# Fitting a minibinder to an SmtB homolog

A surface that mixes charges with hydrophobic patches poses a chemical problem: a binder must cover the greasy atoms without stranding polar groups away from water. The transcriptional repressor SmtB homolog from Succinivibrionaceae presented such a site, with aspartates and arginines flanking aliphatic and aromatic side chains.

Target sequence: MSESKVCSSEEIIEIKKLMHSNDDLVLASAFFKSFSDPTRLTIVNALYVHGALCVSDLCEILNMSKSAVSHQLSKLRRYNLVKIRNEGRRVFYALSDSHVKQVFAMTMSHIKEEDCD

Starting minibinder, 94 residues: SMFDEFLDNAQQFRETLEAKYLKEAKKLAKKLMKANPNDEEIWIVLAFNLRILIGTYEANRERAASASYGYYLEAKVLFKKAPKRVYEFMAARQ

Computed backbone of the complex, before any changes:
Amino acid sequence: MSESKVCSSEEIIEIKKLMHSNDDLVLASAFFKSFSDPTRLTIVNALYVHGALCVSDLCEILNMSKSAVSHQLSKLRRYNLVKIRNEGRRVFYALSDSHVKQVFAMTMSHIKEEDCD
Amino acid sequence: SMFDEFLDNAQQFRETLEAKYLKEAKKLAKKLMKANPNDEEIWIVLAFNLRILIGTYEANRERAASASYGYYLEAKVLFKKAPKRVYEFMAARQ
Repeated sequence: MSESKVCSSEEIIEIKKLMHSNDDLVLASAFFKSFSDPTRLTIVNALYVHGALCVSDLCEILNMSKSAVSHQLSKLRRYNLVKIRNEGRRVFYALSDSHVKQVFAMTMSHIKEEDCD
Repeated sequence: SMFDEFLDNAQQFRETLEAKYLKEAKKLAKKLMKANPNDEEIWIVLAFNLRILIGTYEANRERAASASYGYYLEAKVLFKKAPKRVYEFMAARQ
């Protein structure tokens, strides 16, 4: 059984023209892989709820060692999921921007299959 | 570390648009590429952050210092190297 394409040749050309570059898609893939770890998602969740937390706060929330939390924060920072905020001598982590918050929130909404009006 | 320093300068440029942070970030990216020729993860992360720096400058041209333009052009040159290197890593895994 073979299927022919539904789109016209003109539609195919337009689709390709509007698509994002392969280079950008490789980077987007790496970005989504940074979300693929349950431990990193738990950190993102904590920051989403509270806004900013230090390493000691995260250690207590996750019941993890300082070195393990710091390692995960380093990975999140590499893909701009978290940023550092210095407040006096204290170092806090927060989600980098509203885009990161939106991706997390939409992912959670999708998983729950919430029928929102 | 040099990698942490790169991330620090990248964040500072995004937040302040000051030319010195873009200058230092692209300088460190170049050094990291040279020091880590075979580390696929580092090359992907550098490409990702350079793409963001480029986009930050482009979205904020009117606010960015005129001195940043040269560094922005240098960052674009460095960014173009990374996809070629990533494809080389992918080919080597065949």

The binder met this site with helices 1, 3 and 4. Each step mutated the running best and was compared with it. Nothing was tested at the bench; all structures and binding effects were computed.

## Helices 1 and 3 at the target's basic edge

Step 1 made E41L in helix 3, where the binder's Glu41 only grazed target Arg78 and Tyr79. Predicted affinity fell sharply, and the model could no longer place the binder reliably. Although its contact was slight, the acid may have complemented the nearby arginine's charge.

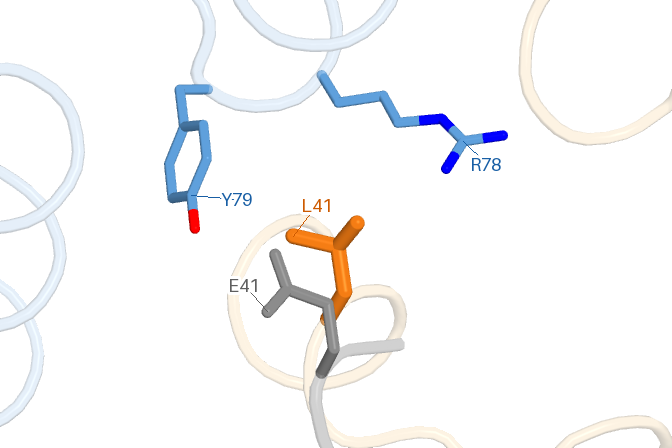
E41L is shown near target Arg78 and Tyr79, with the old side chain gray, the new one orange and target residues blue. In every panel, a dashed line is a polar contact in that particular model; some don't hold up in repeat predictions, and the text doesn't count them.

In step 2, Q11Y replaced a helix 1 glutamine that lay against target Lys83 and hydrogen-bonded to the backbone of Ile84. Computed binding went down. Tyrosine kept the packing but not the bond, and binder Arg14 lost its bond to target Asn80. These losses apparently outweighed a new salt bridge from binder Asp4 to target Arg77.

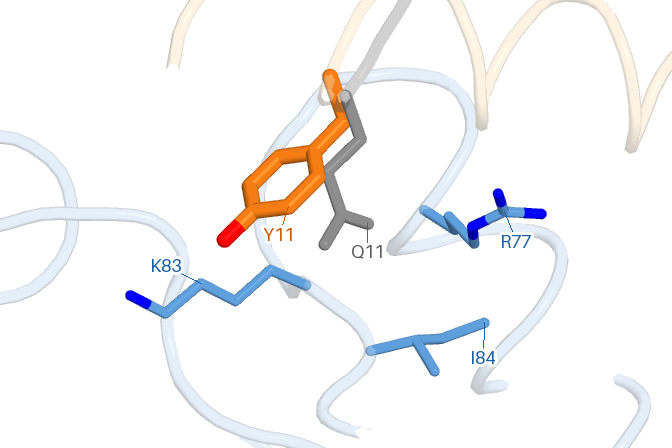
Q11Y is shown with target Arg77, Lys83 and Ile84.

Step 3, L7E, put an acid in place of a helix 1 leucine resting on target Arg77 and Arg78. The mutation was predicted to destabilize the complex severely, and no dependable pose emerged. Arginine has a hydrocarbon stem beneath its charged tip, and leucine probably covered those stems, a setting poorly suited to a carboxylate.

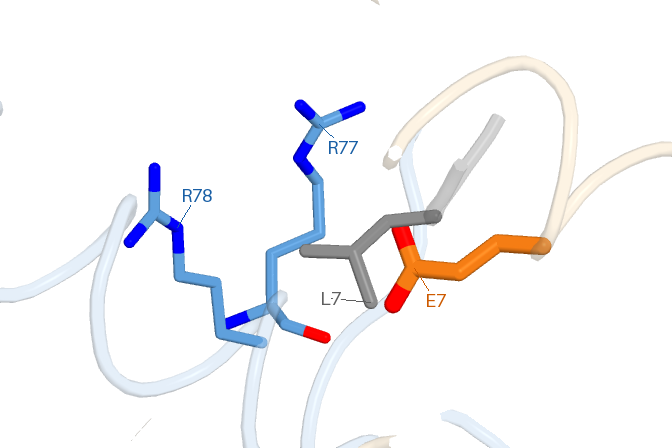
L7E appears beside target Arg77 and Arg78.

Step 4 tried R14Y, removing a helix 1 arginine that hydrogen-bonded to target Asn80. Predicted affinity hardly moved, and the mutation was not kept. Tyrosine only brushed Asn80, which suggests that the bond contributed little by itself.

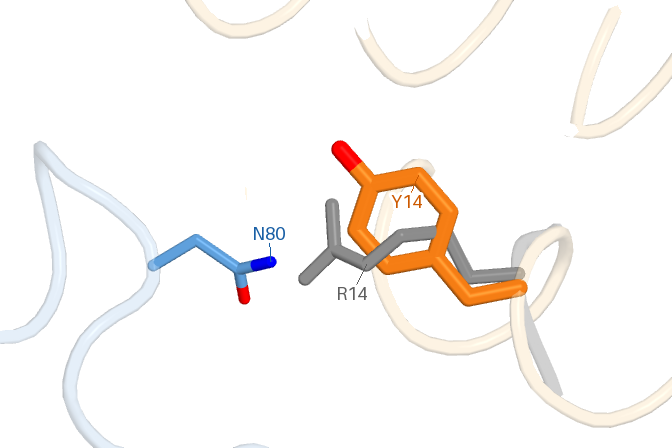
R14Y is drawn with target Asn80.

Step 5 returned to the binder glutamate at the fringe of target Arg78 and Tyr79 with E41G. Computed binding went down, though less than with leucine, and the binder's placement became uncertain. Since glycine adds no bulk, losing the acid may be costly in itself, although glycine can also loosen a helix.

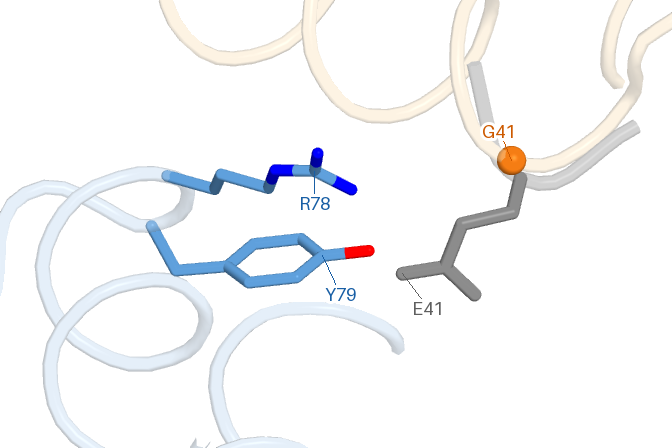
E41G is shown near target Arg78 and Tyr79.

In step 6, E41F swapped the same lightly touching glutamate for an aromatic ring. By the model, this design was far less likely to bind, and it had no credible docked position. All three replacements were consistent with a need for the acid here, with hydrophobic bulk perhaps adding a further penalty.

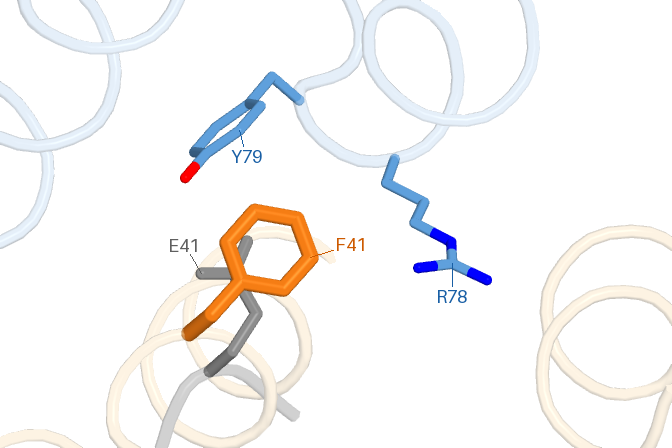
E41F appears with target Arg78 and Tyr79.

## Helix 4 and the middle of helix 3

Step 7 made A67S at a helix 4 alanine that had no lasting contact with the target. Computed binding was essentially unchanged. Serine also stayed clear of the target, presumably leaving its hydroxyl nothing to contribute, and alanine was retained.

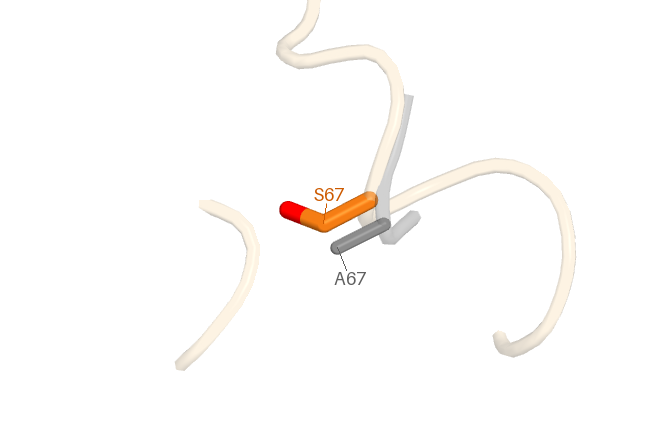
A67S is shown with no target residue close enough to draw.

Step 8, V45R, changed a helix 3 valine nestled against target Arg78 and Tyr79. Predicted affinity fell steeply, and the model found no convincing arrangement of the pair. A long cation probably both crowded this spot and repelled the target's arginine.

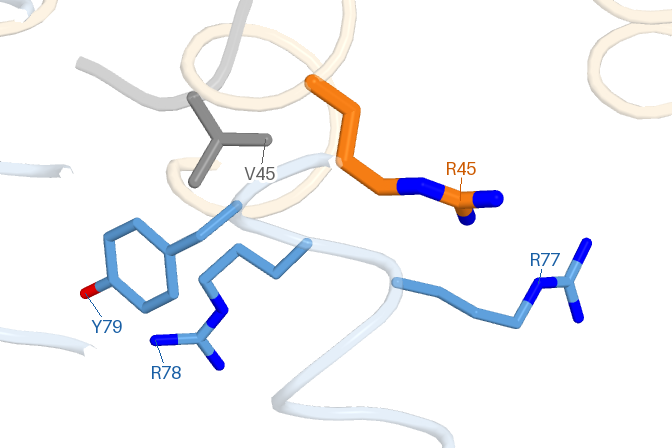
V45R is drawn among target Arg77, Arg78 and Tyr79.

Step 9 made I44L next door, where the binder's isoleucine leaned on target Tyr79. The mutation was predicted to boost binding, and it entered the running best. Leucine held on to Tyr79 and also reached target Ala30. Moving the branch one carbon outward seems to have fitted the same hydrophobic volume more closely to the surface.

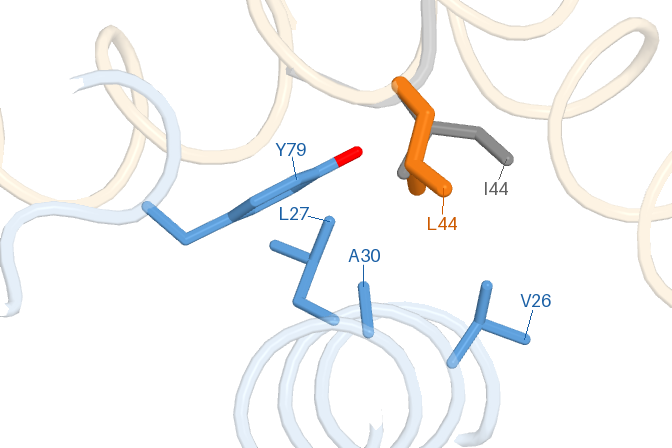
I44L is shown with target Val26, Leu27, Ala30 and Tyr79.

## Around the target's arginines and Lys83

In step 10, E15K reversed the charge of a helix 1 glutamate that skimmed target Lys83. Computed binding went down. The new lysine made no persistent target contact, although binder Arg14 gained a salt bridge to target Asp97. Replacing an attraction to Lys83 with repulsion is a plausible cause.

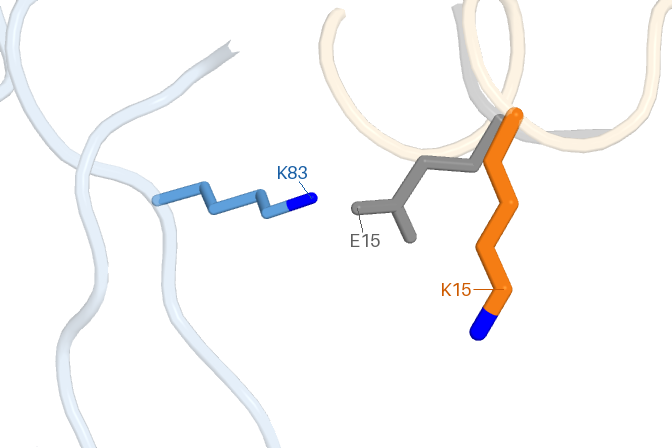
E15K appears beside target Lys83.

Step 11 introduced D4W in helix 1, where aspartate had been in marginal contact with target Arg77. The model judged the variant less likely to bind. Tryptophan lay against target Ser74 and Arg77, and binder Arg14 paired with target Asp97, but binder Leu7 came away from target Arg78. The added surface probably did not repay the lost charge and disturbed packing.

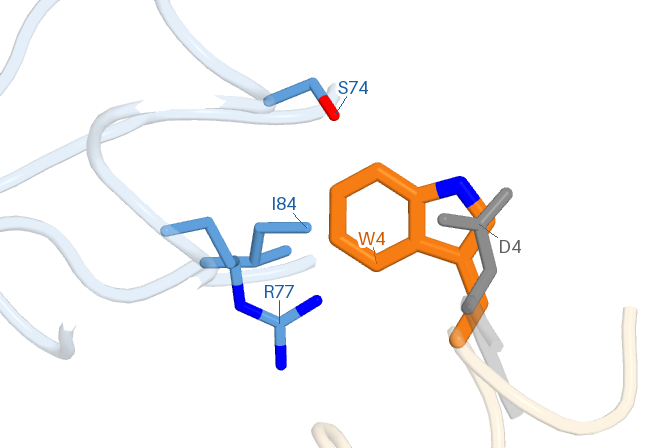
D4W is drawn with target Ser74, Arg77 and Ile84.

Step 12, L7V, shortened the binder leucine lying across target Arg77 and Arg78. Predicted affinity fell. Valine still touched both arginines, so the contacts alone do not explain the result. It may have covered them less fully, and it generally suits a helix less well than leucine.

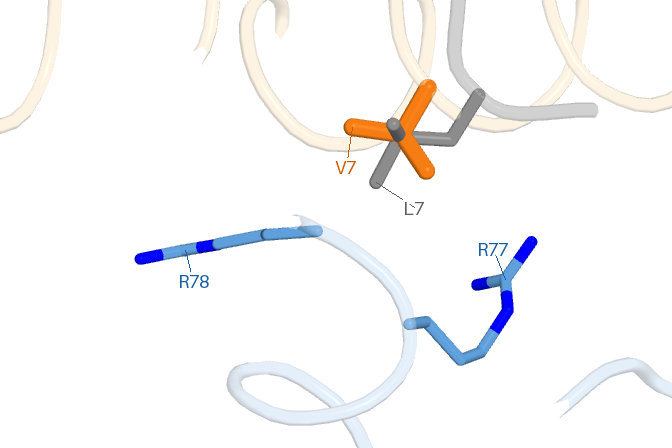
L7V is shown against target Arg77 and Arg78.

Step 13 combined mutations in helices 1 and 3, F3L+I52L. The binder's Phe3 had rested on target Arg78, and its Ile52 on target Asn80. Together they were predicted to stabilize the complex, and both joined Leu44 in the running best. Each leucine kept its predecessor's partner, leaving the gain unexplained by contacts. Leucine's preference for helices may have helped, but neither mutation can be credited alone.

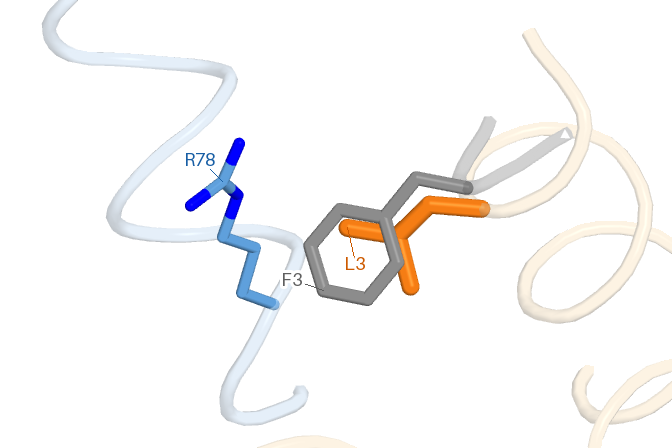
F3L appears next to target Arg78.

In step 14, N49T replaced a helix 3 asparagine that hydrogen-bonded to the backbone of target Arg78. This was predicted to diminish binding. Threonine made only glancing contact with Arg78, and binder Tyr87 lost a hydrogen bond to target Asp23. The shorter side chain likely could not reach the backbone, allowing the binder to shift.

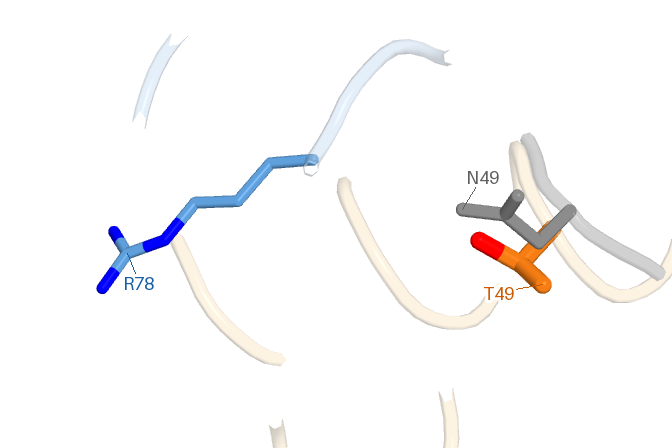
N49T is shown with target Arg78.

## Across the target's hydrophobic patch and its rim

Step 15 applied E41L+L44I to the binder glutamate bordering target Arg78 and Tyr79 and the leucine covering target Ala30 and Tyr79. Computed binding went down drastically, with no trustworthy pose remaining. This agreed with steps 1 and 9: the pair removed a seemingly useful acid and undid a favorable mutation.

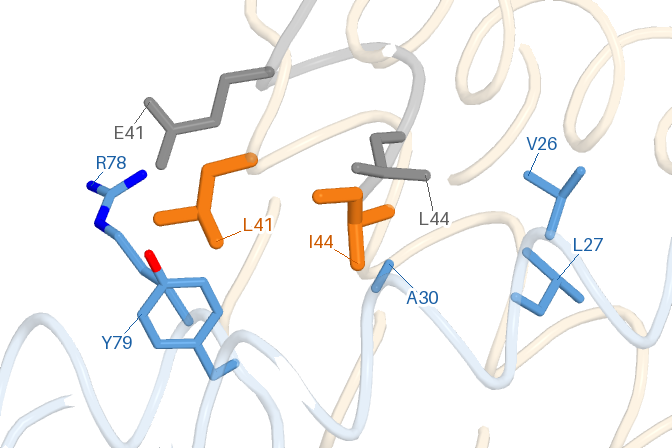
E41L+L44I is drawn with target Val26, Leu27, Ala30, Arg78 and Tyr79.

Step 16 made P83M in helix 4, where proline sat against target Asp23. Predicted affinity rose greatly, and this design became the running best. Methionine kept that contact and extended over target Val26 and Leu27. Binder Met90 now also met Val26, binder Glu41 settled against target Tyr79, and binder Tyr87 bonded to the side chain of target Asn22 instead of its backbone. The flexible, nonpolar chain probably covered surface beyond proline's reach, and removing proline may have let the helix adjust.

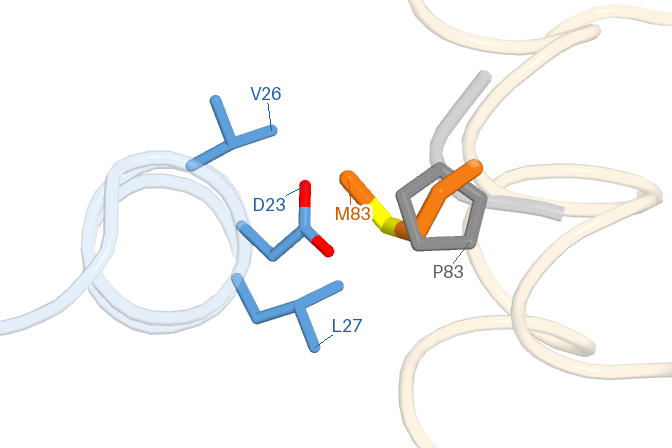
P83M is shown with target Asp23, Val26 and Leu27.

Step 17 tested A47G+F79L. In the binder, Ala47 of helix 3 had just brushed target Leu27, while Phe79 of helix 4 pressed against it. The variant was about as likely to bind, by the model, and was not adopted. Glycine remained in faint contact, whereas leucine had no consistent partner, suggesting that the ring's contact was dispensable in this setting.

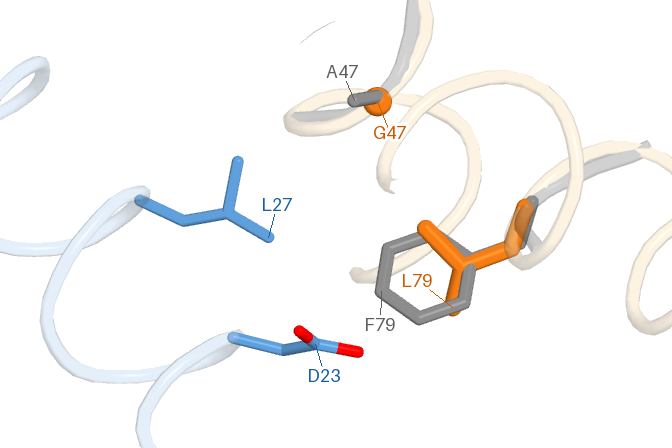
A47G+F79L appears with target Asp23 and Leu27.

In step 18, Q11F+F48K replaced the binder glutamine bonded to the backbone of target Ile84 and the helix 3 phenylalanine seated among target Leu27, Phe31 and Tyr79. The pair was predicted to destabilize the complex greatly. Phe11 touched target Lys83 without the backbone bond, while Lys48 turned to target Asn80 and the backbone of Tyr79.

Binder Leu44 and Val45 both lost their packing against Tyr79, and binder Arg14 its bond to Asn80. New polar links from binder Asp4, Glu41 and Asn49 to target Arg77, Arg78 and Asn80, respectively, did not compensate. A charge in the hydrophobic center likely disrupted it, though the two mutations' shares cannot be separated.

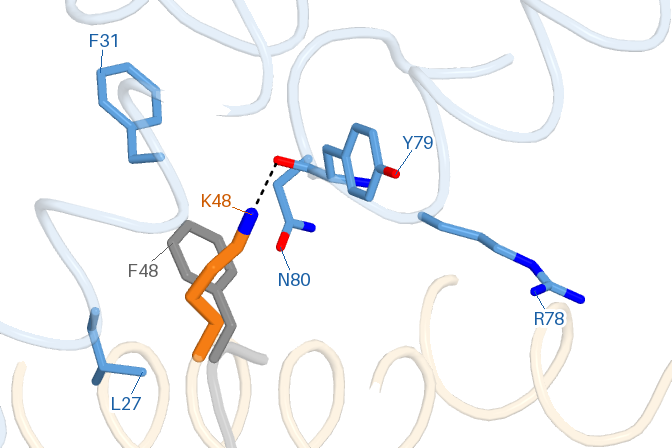
F48K is drawn among target Leu27, Phe31, Arg78, Tyr79 and Asn80.

Step 19, R51K, exchanged a helix 3 arginine that formed a salt bridge with target Asp24 and lay along Leu27. Predicted affinity held about level, and arginine stayed. Lysine reproduced both contacts, although binder Asp4 lost its salt bridge to target Arg77. Either long, positive side chain appeared adequate here.

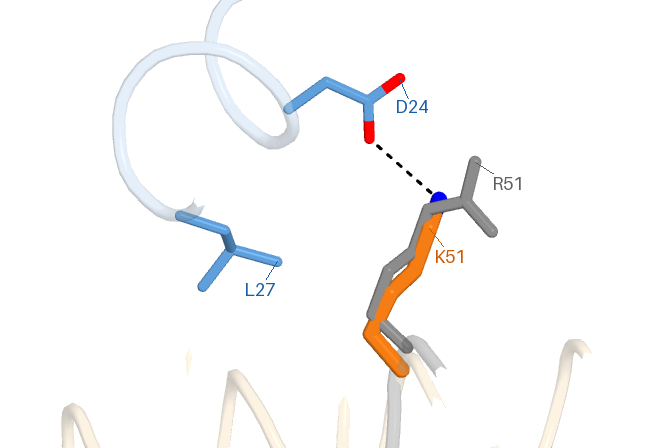
R51K is shown with target Asp24 and Leu27.

## The interface as a whole

The best design overall carried F3L+I44L+I52L+P83M. Its modelled interface was confident, and its predicted affinity stood far above that of the start.

Final sequence: SMLDEFLDNAQQFRETLEAKYLKEAKKLAKKLMKANPNDEEIWLVLAFNLRLLIGTYEANRERAASASYGYYLEAKVLFKKAMKRVYEFMAARQ

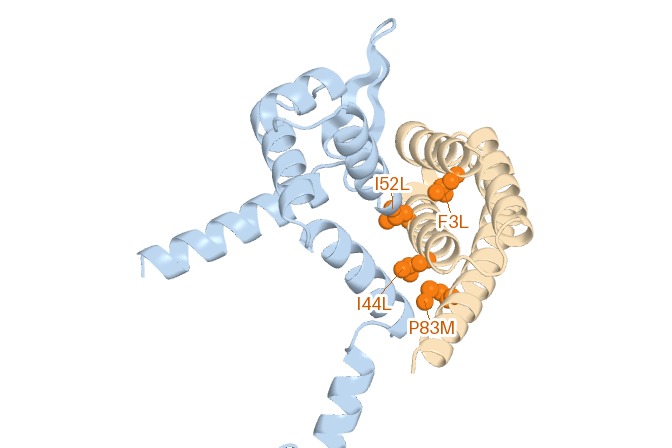
The whole final complex is shown with the target pale blue, the binder pale orange and side chains that differ from the start as orange spheres.

The predictions favor a hydrophobic center, with binder Leu44, Val45 and Phe48 gathered around target Tyr79 and reaching Leu27, Ala30 and Phe31. Methionine at binder position 83, which gave the largest computed gain, extends that cover to target Val26. Leucine suits binder position 7 against the target's arginines, and leucines at 3 and 52 are favored as a pair.

Around this center, the model prefers binder Gln11 and Asn49, whose amides reach the target's backbone, and acids at binder positions 4, 15 and especially 41, near the target's basic residues. Arginine or lysine serves at position 51, opposite target Asp24, while positions 14, 47, 67 and 79 tolerated the mutations tried. The predictions argue against putting charge into the binder's packing positions, shortening Leu7 or Asn49, or trading its rim acids and Gln11 for hydrophobic bulk.